# Tuning an antibody against a Stenotrophomonas ankyrin repeat protein

A tyrosine sat in a loop of this site, followed directly by a glutamate and an aspartate. It belonged to our target, an ankyrin repeat domain-containing protein from Stenotrophomonas, and the binder was an antibody Fv. Every structure and binding effect here is a computer prediction, presumably a reasonable guess but never a measurement.

Target: MNIMDPVLSELLSRLGVDTDFGDTVLTCPETQGAYEDTPLHVVAYYNDVALLSALMPFVTTIDVHGDLDLTPLASAVAHGSFAAAAYLLWCRPTRTE

Starting design: VH: DVQLQESGPSLVKPSQTLSLTCSVTGDSVMFGAWSWIRKFPGNRLEYMGYVLSEENIYYNPSLKSRISITRDTSKNQYYLDLNSVTTEDTATYYCANYRGDYWGQGTLVTVSA VL: DIVLTQSPATLSVTPGNSVSLSCRASQSVKSALHWYQQKSHESPRLLIKAASVRLSGIPSRFSGSGSGTDFTLSINSVETEDFGMYFCQQVKNKPHTFGGGTKLEIK

Backbone model:
Amino acid sequence: MNIMDPVLSELLSRLGVDTDFGDTVLTCPETQGAYEDTPLHVVAYYNDVALLSALMPFVTTIDVHGDLDLTPLASAVAHGSFAAAAYLLWCRPTRTE
Amino acid sequence: DVQLQESGPSLVKPSQTLSLTCSVTGDSVMFGAWSWIRKFPGNRLEYMGYVLSEENIYYNPSLKSRISITRDTSKNQYYLDLNSVTTEDTATYYCANYRGDYWGQGTLVTVSA
Amino acid sequence: DIVLTQSPATLSVTPGNSVSLSCRASQSVKSALHWYQQKSHESPRLLIKAASVRLSGIPSRFSGSGSGTDFTLSINSVETEDFGMYFCQQVKNKPHTFGGGTKLEIK
Repeated sequence: MNIMDPVLSELLSRLGVDTDFGDTVLTCPETQGAYEDTPLHVVAYYNDVALLSALMPFVTTIDVHGDLDLTPLASAVAHGSFAAAAYLLWCRPTRTE
Repeated sequence: DVQLQESGPSLVKPSQTLSLTCSVTGDSVMFGAWSWIRKFPGNRLEYMGYVLSEENIYYNPSLKSRISITRDTSKNQYYLDLNSVTTEDTATYYCANYRGDYWGQGTLVTVSA
Repeated sequence: DIVLTQSPATLSVTPGNSVSLSCRASQSVKSALHWYQQKSHESPRLLIKAASVRLSGIPSRFSGSGSGTDFTLSINSVETEDFGMYFCQQVKNKPHTFGGGTKLEIK
């Protein structure tokens, strides 16, 4: 069985206990919780750059719209999570206009 | 420690504008979304809307063009204006953050002649 | 609008007994369902978010369950401070709507 990288599995297990996901089982970095936020949204909202950088190698879709119809970057900005916002802005291969 | 406090008149005449202020301490209204909710006699709660930014404001369609929610980041306050009130707008009005974990104590506004 | 129907409207219980409060949605809200407590002359207090996640400081006798359309708030061994109104709120679709409430009162 090679469904998930062990590093990713550990990260999603730690994030799965986050209150924003409730009973939602995290199966990939793009899994949406009760509020449509992904792990990226939650980590960005809480301004956790270390966890953001650990998760990013496994992410295939960054700009999922979550709660308040915000992307992870927009959520970071809207909530004053400026370190996470800076990381998301500078670490993306595609620029957003 | 986040605290919200409603202020404004407790009595408003029909056809007038109901105007309330929410004063926030312990957090900045510049960040996150900030809501108004009201509770009618008989325990019916209605979500009125929120302000996230001047370009991202939500109003409950039931209130249509009667409602305005604004903020003043320099005073750390946000506001509710409800135009053309009737006795059906008599309720306890609450300010709360969007996630609902901080609420003001509520202010009863009575609309009567 | 998503209609939330809470039942029963009033629930009488002797302290020490356990109760379950029902919230039923007119269409699926997945797990985007909150539970609030409101005591007389107080503001609502968020107890449970995302159907089952108890907030910090909420006693462990409170628990939430369900997904989709059927949700339950359980109070194990009701204490005298638990009496008051309980509301569910869905946050899946705008406008966010509330149930009509269940009044928990002493038997």

Binder residues are labelled VH or VL and numbered sequentially along each chain, without an antibody numbering scheme. Unlabelled residues belong to the target.

In the starting model, VL met Y35, E36, T19 and D23. VH covered L68, L70 and the stretch from A78 to F82, and reached the acidic D20, D37 and D67. A script chose the substitutions, always building on the best design so far.

## 1. VH Y50->I and VL V53->T

Following VH Y50->I and VL V53->T, predicted binding was much weaker. VH Y50 in CDR-H2 had rested against L68, and VL V53 in CDR-L2 against T19. Isoleucine lacks the broad ring and threonine is more polar than valine, so either could have hurt. The variant could not be placed reliably, leaving its contacts unknown.

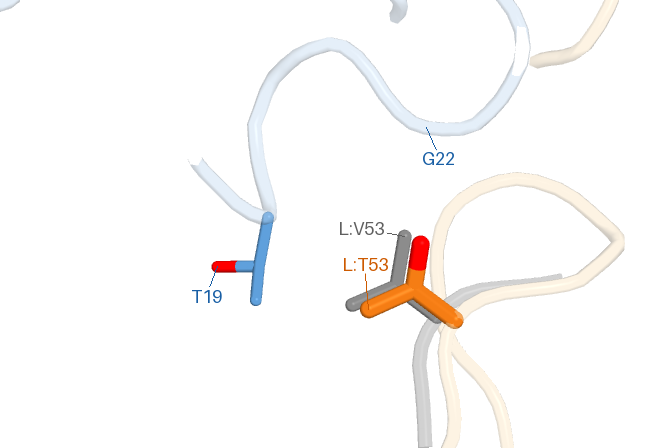
VL V53->T near T19 and G22, with the old side chain gray, the new one orange and target residues blue. These views use one predicted model apiece and draw its polar contacts as dashes; only those that persist from model to model count as bonds in the text.

## 2. VH F31->I and VH R99->G

With VH F31->I and VH R99->G adopted, the target was expected to be held far more weakly. VH F31 in CDR-H1 had lain against H79, G80 and F82, while VH R99 in CDR-H3 formed salt bridges with D20, D37 and D67. No trustworthy pose emerged, but glycine leaves those acids without their positive partner, a plausible cost.

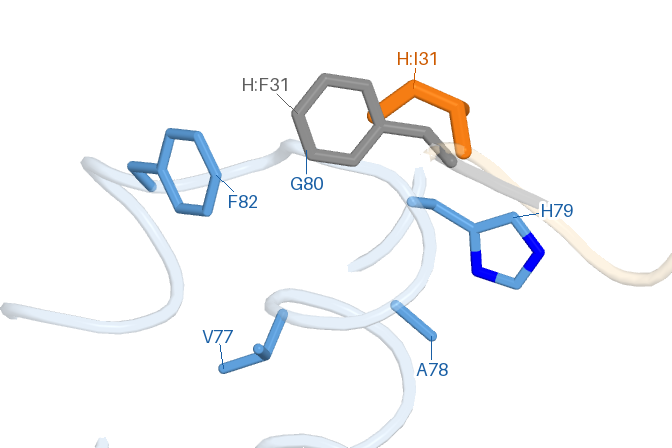
VH F31->I beside V77, A78, H79, G80 and F82.

## 3. VL H34->M and VL S52->F

The computed verdict on VL H34->M and VL S52->F was reduced binding. VL H34 in CDR-L1 had both touched and hydrogen-bonded to Y35, and methionine kept only the touch. VL S52 in CDR-L2 had hydrogen-bonded to D23, where phenylalanine merely leaned on the acid. These polar partners probably wanted more than a greasy neighbour.

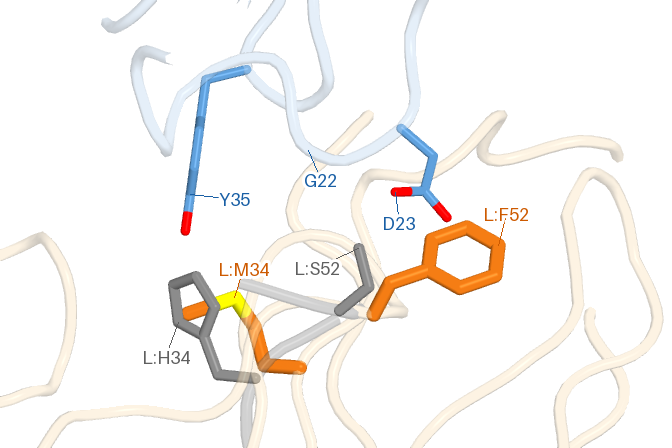
VL S52->F and VL H34->M with G22, D23 and Y35.

## 4. VL V53->L and VL K92->G

Grafting VL V53->L and VL K92->G onto the best design so far loosened its predicted grip. Leucine changed the shape facing T19, and glycine removed the CDR-L3 charge that had paired with E36. Losing that salt bridge was a reasonable suspect, though the pose was too uncertain to tell.

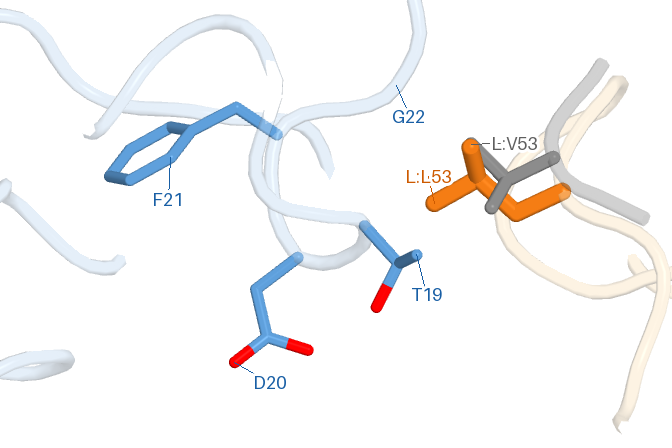
VL V53->L near T19, D20, F21 and G22.

## 5. VH G32->I and VL A32->N

After VH G32->I and VL A32->N, modelled binding fell sharply. VH G32 in CDR-H1 had made a backbone-to-backbone hydrogen bond with A78, and VL A32 in CDR-L1 had grazed A34. Such a close backbone approach may leave no room for a side chain, but there was no dependable structure to check.

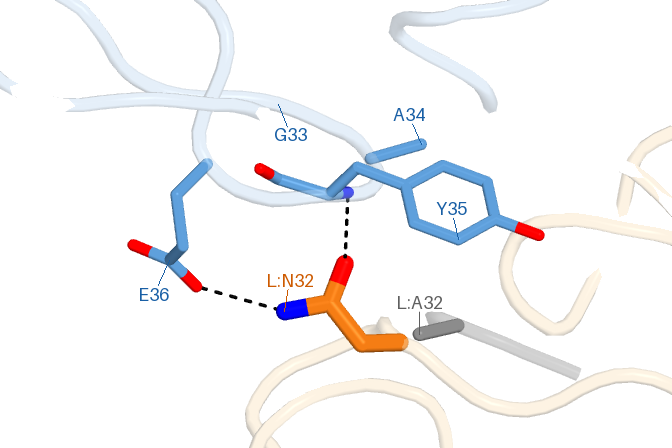
VL A32->N beside G33, A34, Y35 and E36.

## 6. VH M30->S, VH F31->L and VL V91->A

With VH M30->S, VH F31->L and VL V91->A, the target was predicted to be held about as tightly. Serine brushed A78 as methionine had, and leucine kept H79 and G80 but lost F82. In CDR-L3, alanine still met Y35, now joined by VL A32. VH R99 lost its bridges to D37 and D67, so the contacts did not readily explain the tie. The starting design stayed.

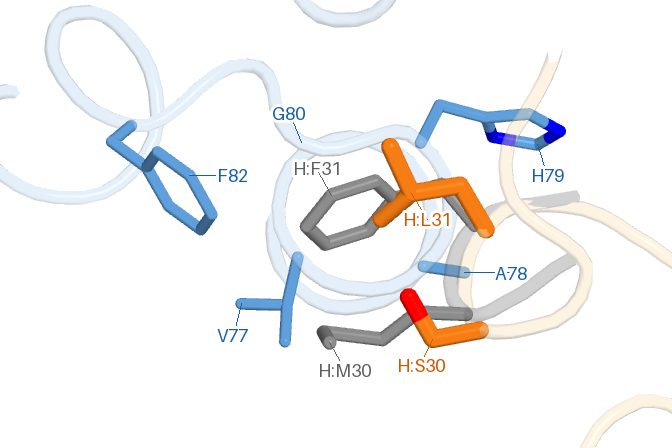
VH F31->L and VH M30->S with V77, A78, H79, G80 and F82.

## 7. VH S53->N and VL V91->M

For VH S53->N and VL V91->M, the predicted verdict was improved binding. VH position 53 in CDR-H2 had no lasting target contact before or after. VL M91 lay against Y35 as valine had, and its flexible, sulfur-containing chain may have fitted the ring better, though its share was not isolated. The gain came despite lost salt bridges from VH R99 to D37 and VL K49 to D20. Both substitutions were carried forward.

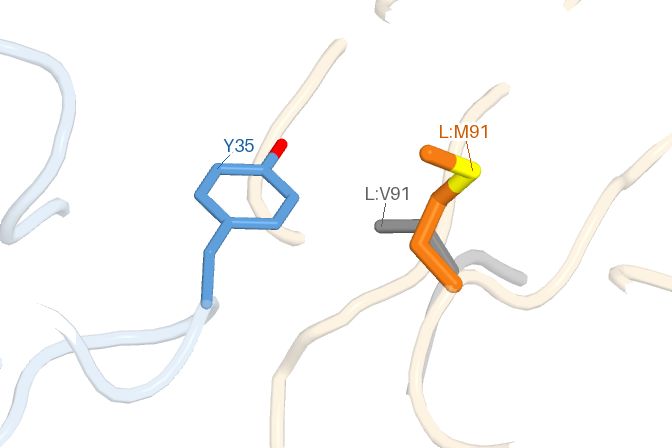
VL V91->M next to Y35.

## 8. VH R99->S, VL A32->G and VL K49->R

Adding VH R99->S, VL A32->G and VL K49->R greatly loosened the modelled grip. VH R99 had bridged D20 and D67 and touched Y35, whereas serine held nothing steadily. The framework residue VL K49 had hydrogen-bonded to T19, and arginine paired with D20 instead. VL G32 skimmed A34 and Y35 much as alanine had. The new salt bridge apparently could not replace what was lost.

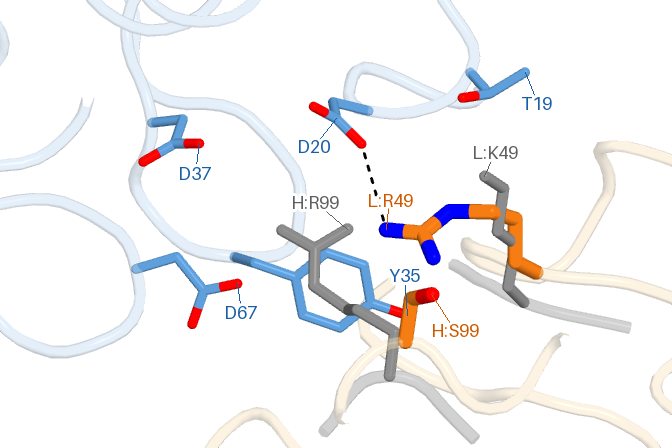
VL K49->R and VH R99->S with T19, D20, Y35, D37 and D67.

## 9. VH F31->I and VL A32->T

Following VH F31->I and VL A32->T, the Fv was predicted to bind much more weakly. Phenylalanine had spanned A78, H79, G80 and F82, but isoleucine reached only H79. Threonine pressed against A34 and hydrogen-bonded to its backbone, while VL A50 in CDR-L2 lost the contact and backbone hydrogen bond it had with Y35. Since leucine had been tolerated at VH position 31, isoleucine's branching near the backbone may have been awkward.

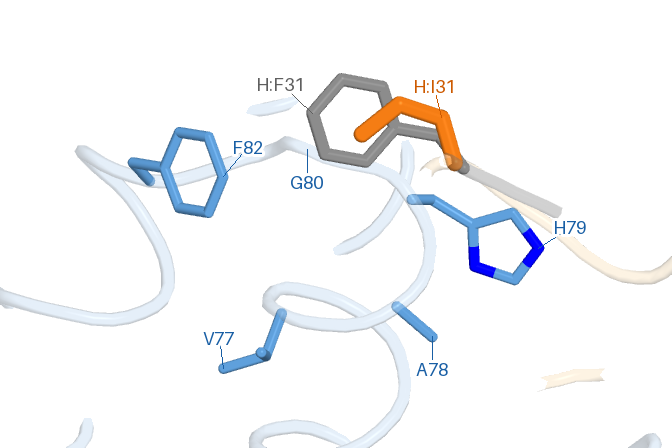
VH F31->I alongside V77, A78, H79, G80 and F82.

## 10. VH L52->G, VH Y98->S and VL S31->R

Once VH L52->G, VH Y98->S and VL S31->R were in place, the expected hold was far weaker. VH L52 in CDR-H2 had covered L70 and A78, and VH Y98 in CDR-H3 had lain on D67 and L68, hydrogen-bonding to the former. VL S31 in CDR-L1 had only brushed A34. The pose was unresolved, but shrinking both VH side chains probably left nonpolar surface bare.

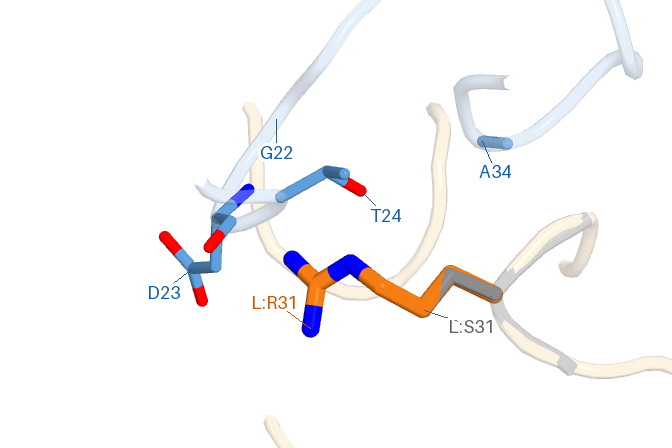
VL S31->R near G22, D23, T24 and A34, with the variant laid onto the earlier design's pose.

## 11. VH Y98->K, VH R99->S and VL V53->I

The verdict on VH Y98->K, VH R99->S and VL V53->I was a large drop in predicted binding. CDR-H3 gave up its ring beside L68 and its arginine beside D20 and D67, while the residue facing T19 grew. Moving the positive charge one position along apparently did not compensate, although no reliable pose showed why.

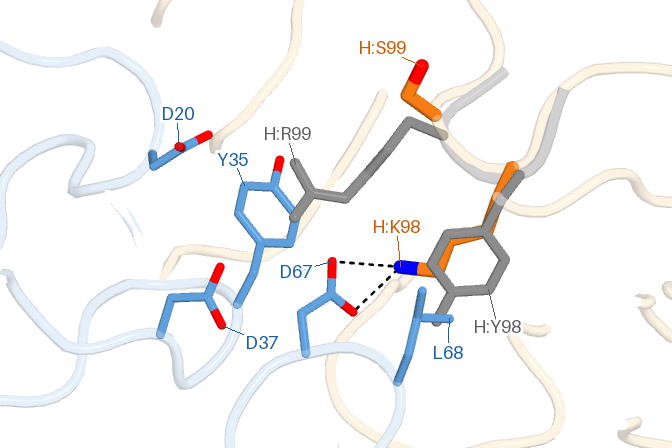
VH Y98->K and VH R99->S with D20, Y35, D37, D67 and L68.

## 12. VH M30->R, VL L55->V and VL K94->L

Grafting on VH M30->R, VL L55->V and VL K94->L improved the predicted grip. Arginine only grazed A78, like methionine before it. VL positions 55 in CDR-L2 and 94 in CDR-L3 made no steady target contact either way. The contacts did not explain the gain, which may have come from subtle changes in loop shape. All three were carried forward.

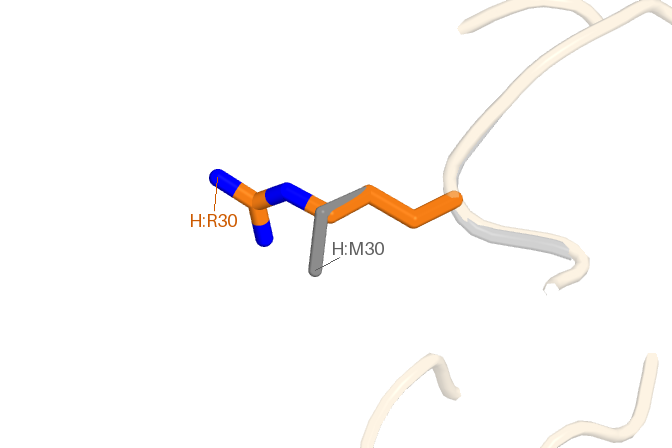
VH M30->R, with no target residue close enough to be drawn.

## 13. VH G32->D and VH Y50->R

After VH G32->D and VH Y50->R, computed binding was much weaker, and the pose was uncertain. Aspartate added bulk and charge where glycine had bonded to the backbone of A78. Arginine put a charge where tyrosine had covered the nonpolar L68. Both seemed poor chemical matches.

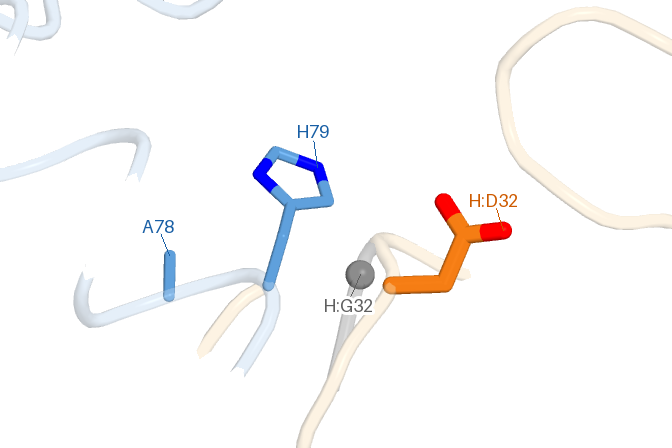
VH G32->D beside A78 and H79.

## 14. VH R99->K, VL V53->I and VL M91->I

With VH R99->K, VL V53->I and VL M91->I, the target was expected to be held far less tightly. Arginine had by now regained D37, but lysine bridged only D20 and D67 and no longer touched Y35. VL I53 added G22 to T19, VL I91 added A34 to Y35, and VH Y98 also reached Y35. Meanwhile, VL A50 lost its hold on Y35. The added contacts may have mattered less than how that tyrosine was seated.

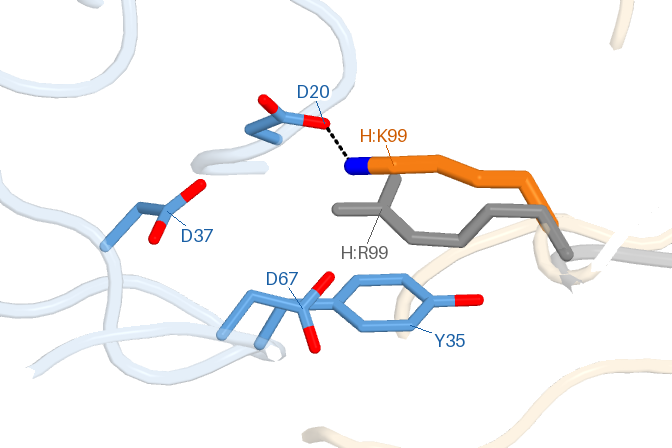
VH R99->K with D20, Y35, D37 and D67.

## 15. VH Y98->F and VH R99->H

The modelled verdict on VH Y98->F and VH R99->H was greatly reduced binding. Phenylalanine lacks a hydroxyl to offer D67, and histidine is shorter than arginine and mostly uncharged. Together they probably served the aspartate cluster poorly, though the complex could not be modelled with confidence.

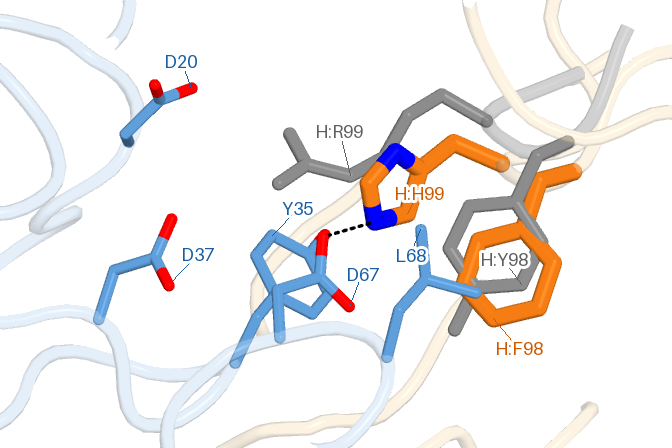
VH R99->H and VH Y98->F near D20, Y35, D37, D67 and L68.

## 16. VH Y50->F and VH Y98->H

Introducing VH Y50->F and VH Y98->H loosened the predicted grip. Phenylalanine still met L68, and histidine kept both the D67 hydrogen bond and the contacts with D67 and L68. The losses lay elsewhere: VH A33 left L68, VH N56 lost a hydrogen bond to its backbone, and VL K49 lay less snugly against T19. The smaller side chains may have shifted their surroundings.

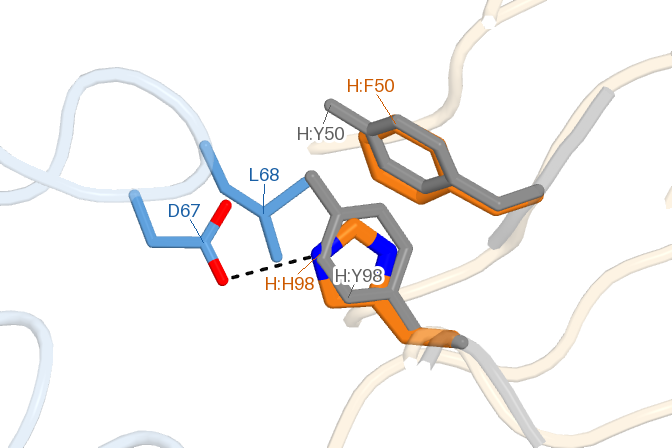
VH Y98->H and VH Y50->F beside D67 and L68.

## 17. VL V55->E and VL M91->V

Following VL V55->E and VL M91->V, predicted binding was much weaker. Glutamate, like valine, had no steady target contact, but it brought negative charge toward an acidic site. VL V91 still touched Y35 and VL A32 gained A34, yet VL A50 lost Y35 and VL K49 lost its packing against T19. As with isoleucine at VL position 91, the result suggested that methionine suited Y35 better than a beta-branched residue.

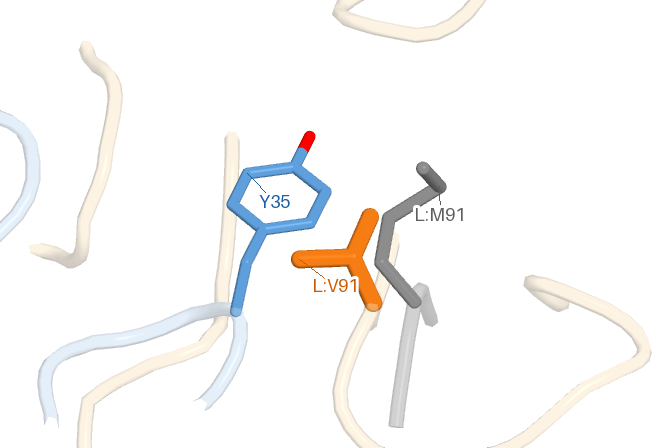
VL M91->V next to Y35.

## The resulting design

Variant 12 was the best overall, carrying VH M30->R and S53->N with VL L55->V, V91->M and K94->L. It was predicted to bind far better than the start, with a moderately confident interface.

Final design: VH: DVQLQESGPSLVKPSQTLSLTCSVTGDSVRFGAWSWIRKFPGNRLEYMGYVLNEENIYYNPSLKSRISITRDTSKNQYYLDLNSVTTEDTATYYCANYRGDYWGQGTLVTVSA VL: DIVLTQSPATLSVTPGNSVSLSCRASQSVKSALHWYQQKSHESPRLLIKAASVRVSGIPSRFSGSGSGTDFTLSINSVETEDFGMYFCQQMKNLPHTFGGGTKLEIK

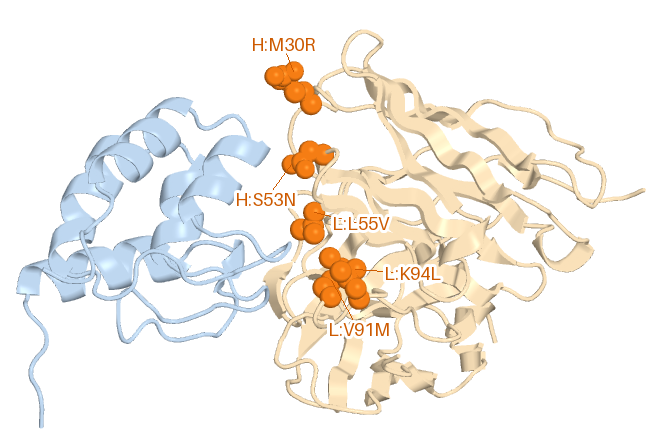
The whole final complex, with the target pale blue, the binder pale orange and side chains that differ from the start as orange spheres.

## What this target wants

Because substitutions came in groups, these preferences are inferences. Around Y35, the predictions favored enclosure by a hydrogen-bonding VL H34, a flexible VL M91 and the backbone of VL A50. Every variant reported to lose that VL A50 contact fared far worse.

At D20, D37 and D67, they favored a long, positive arginine at VH position 99, with VH Y98 bonding to D67 and covering L68. Individual salt bridges came and went, but no variant replacing the arginine held up.

The less polar patch from L68 to F82 suited aromatic VH F31 and Y50, aliphatic VH L52, and glycine at VH position 32 for a close backbone approach. Elsewhere, the models favored VL K49 and V53 at T19, a small polar VL S52 at D23, and a positive VL K92 at E36.

The predictions argued against isoleucine at VH position 31, bulk at VH position 32, charge against L68, and trading hydrogen bonds for nonpolar contact alone.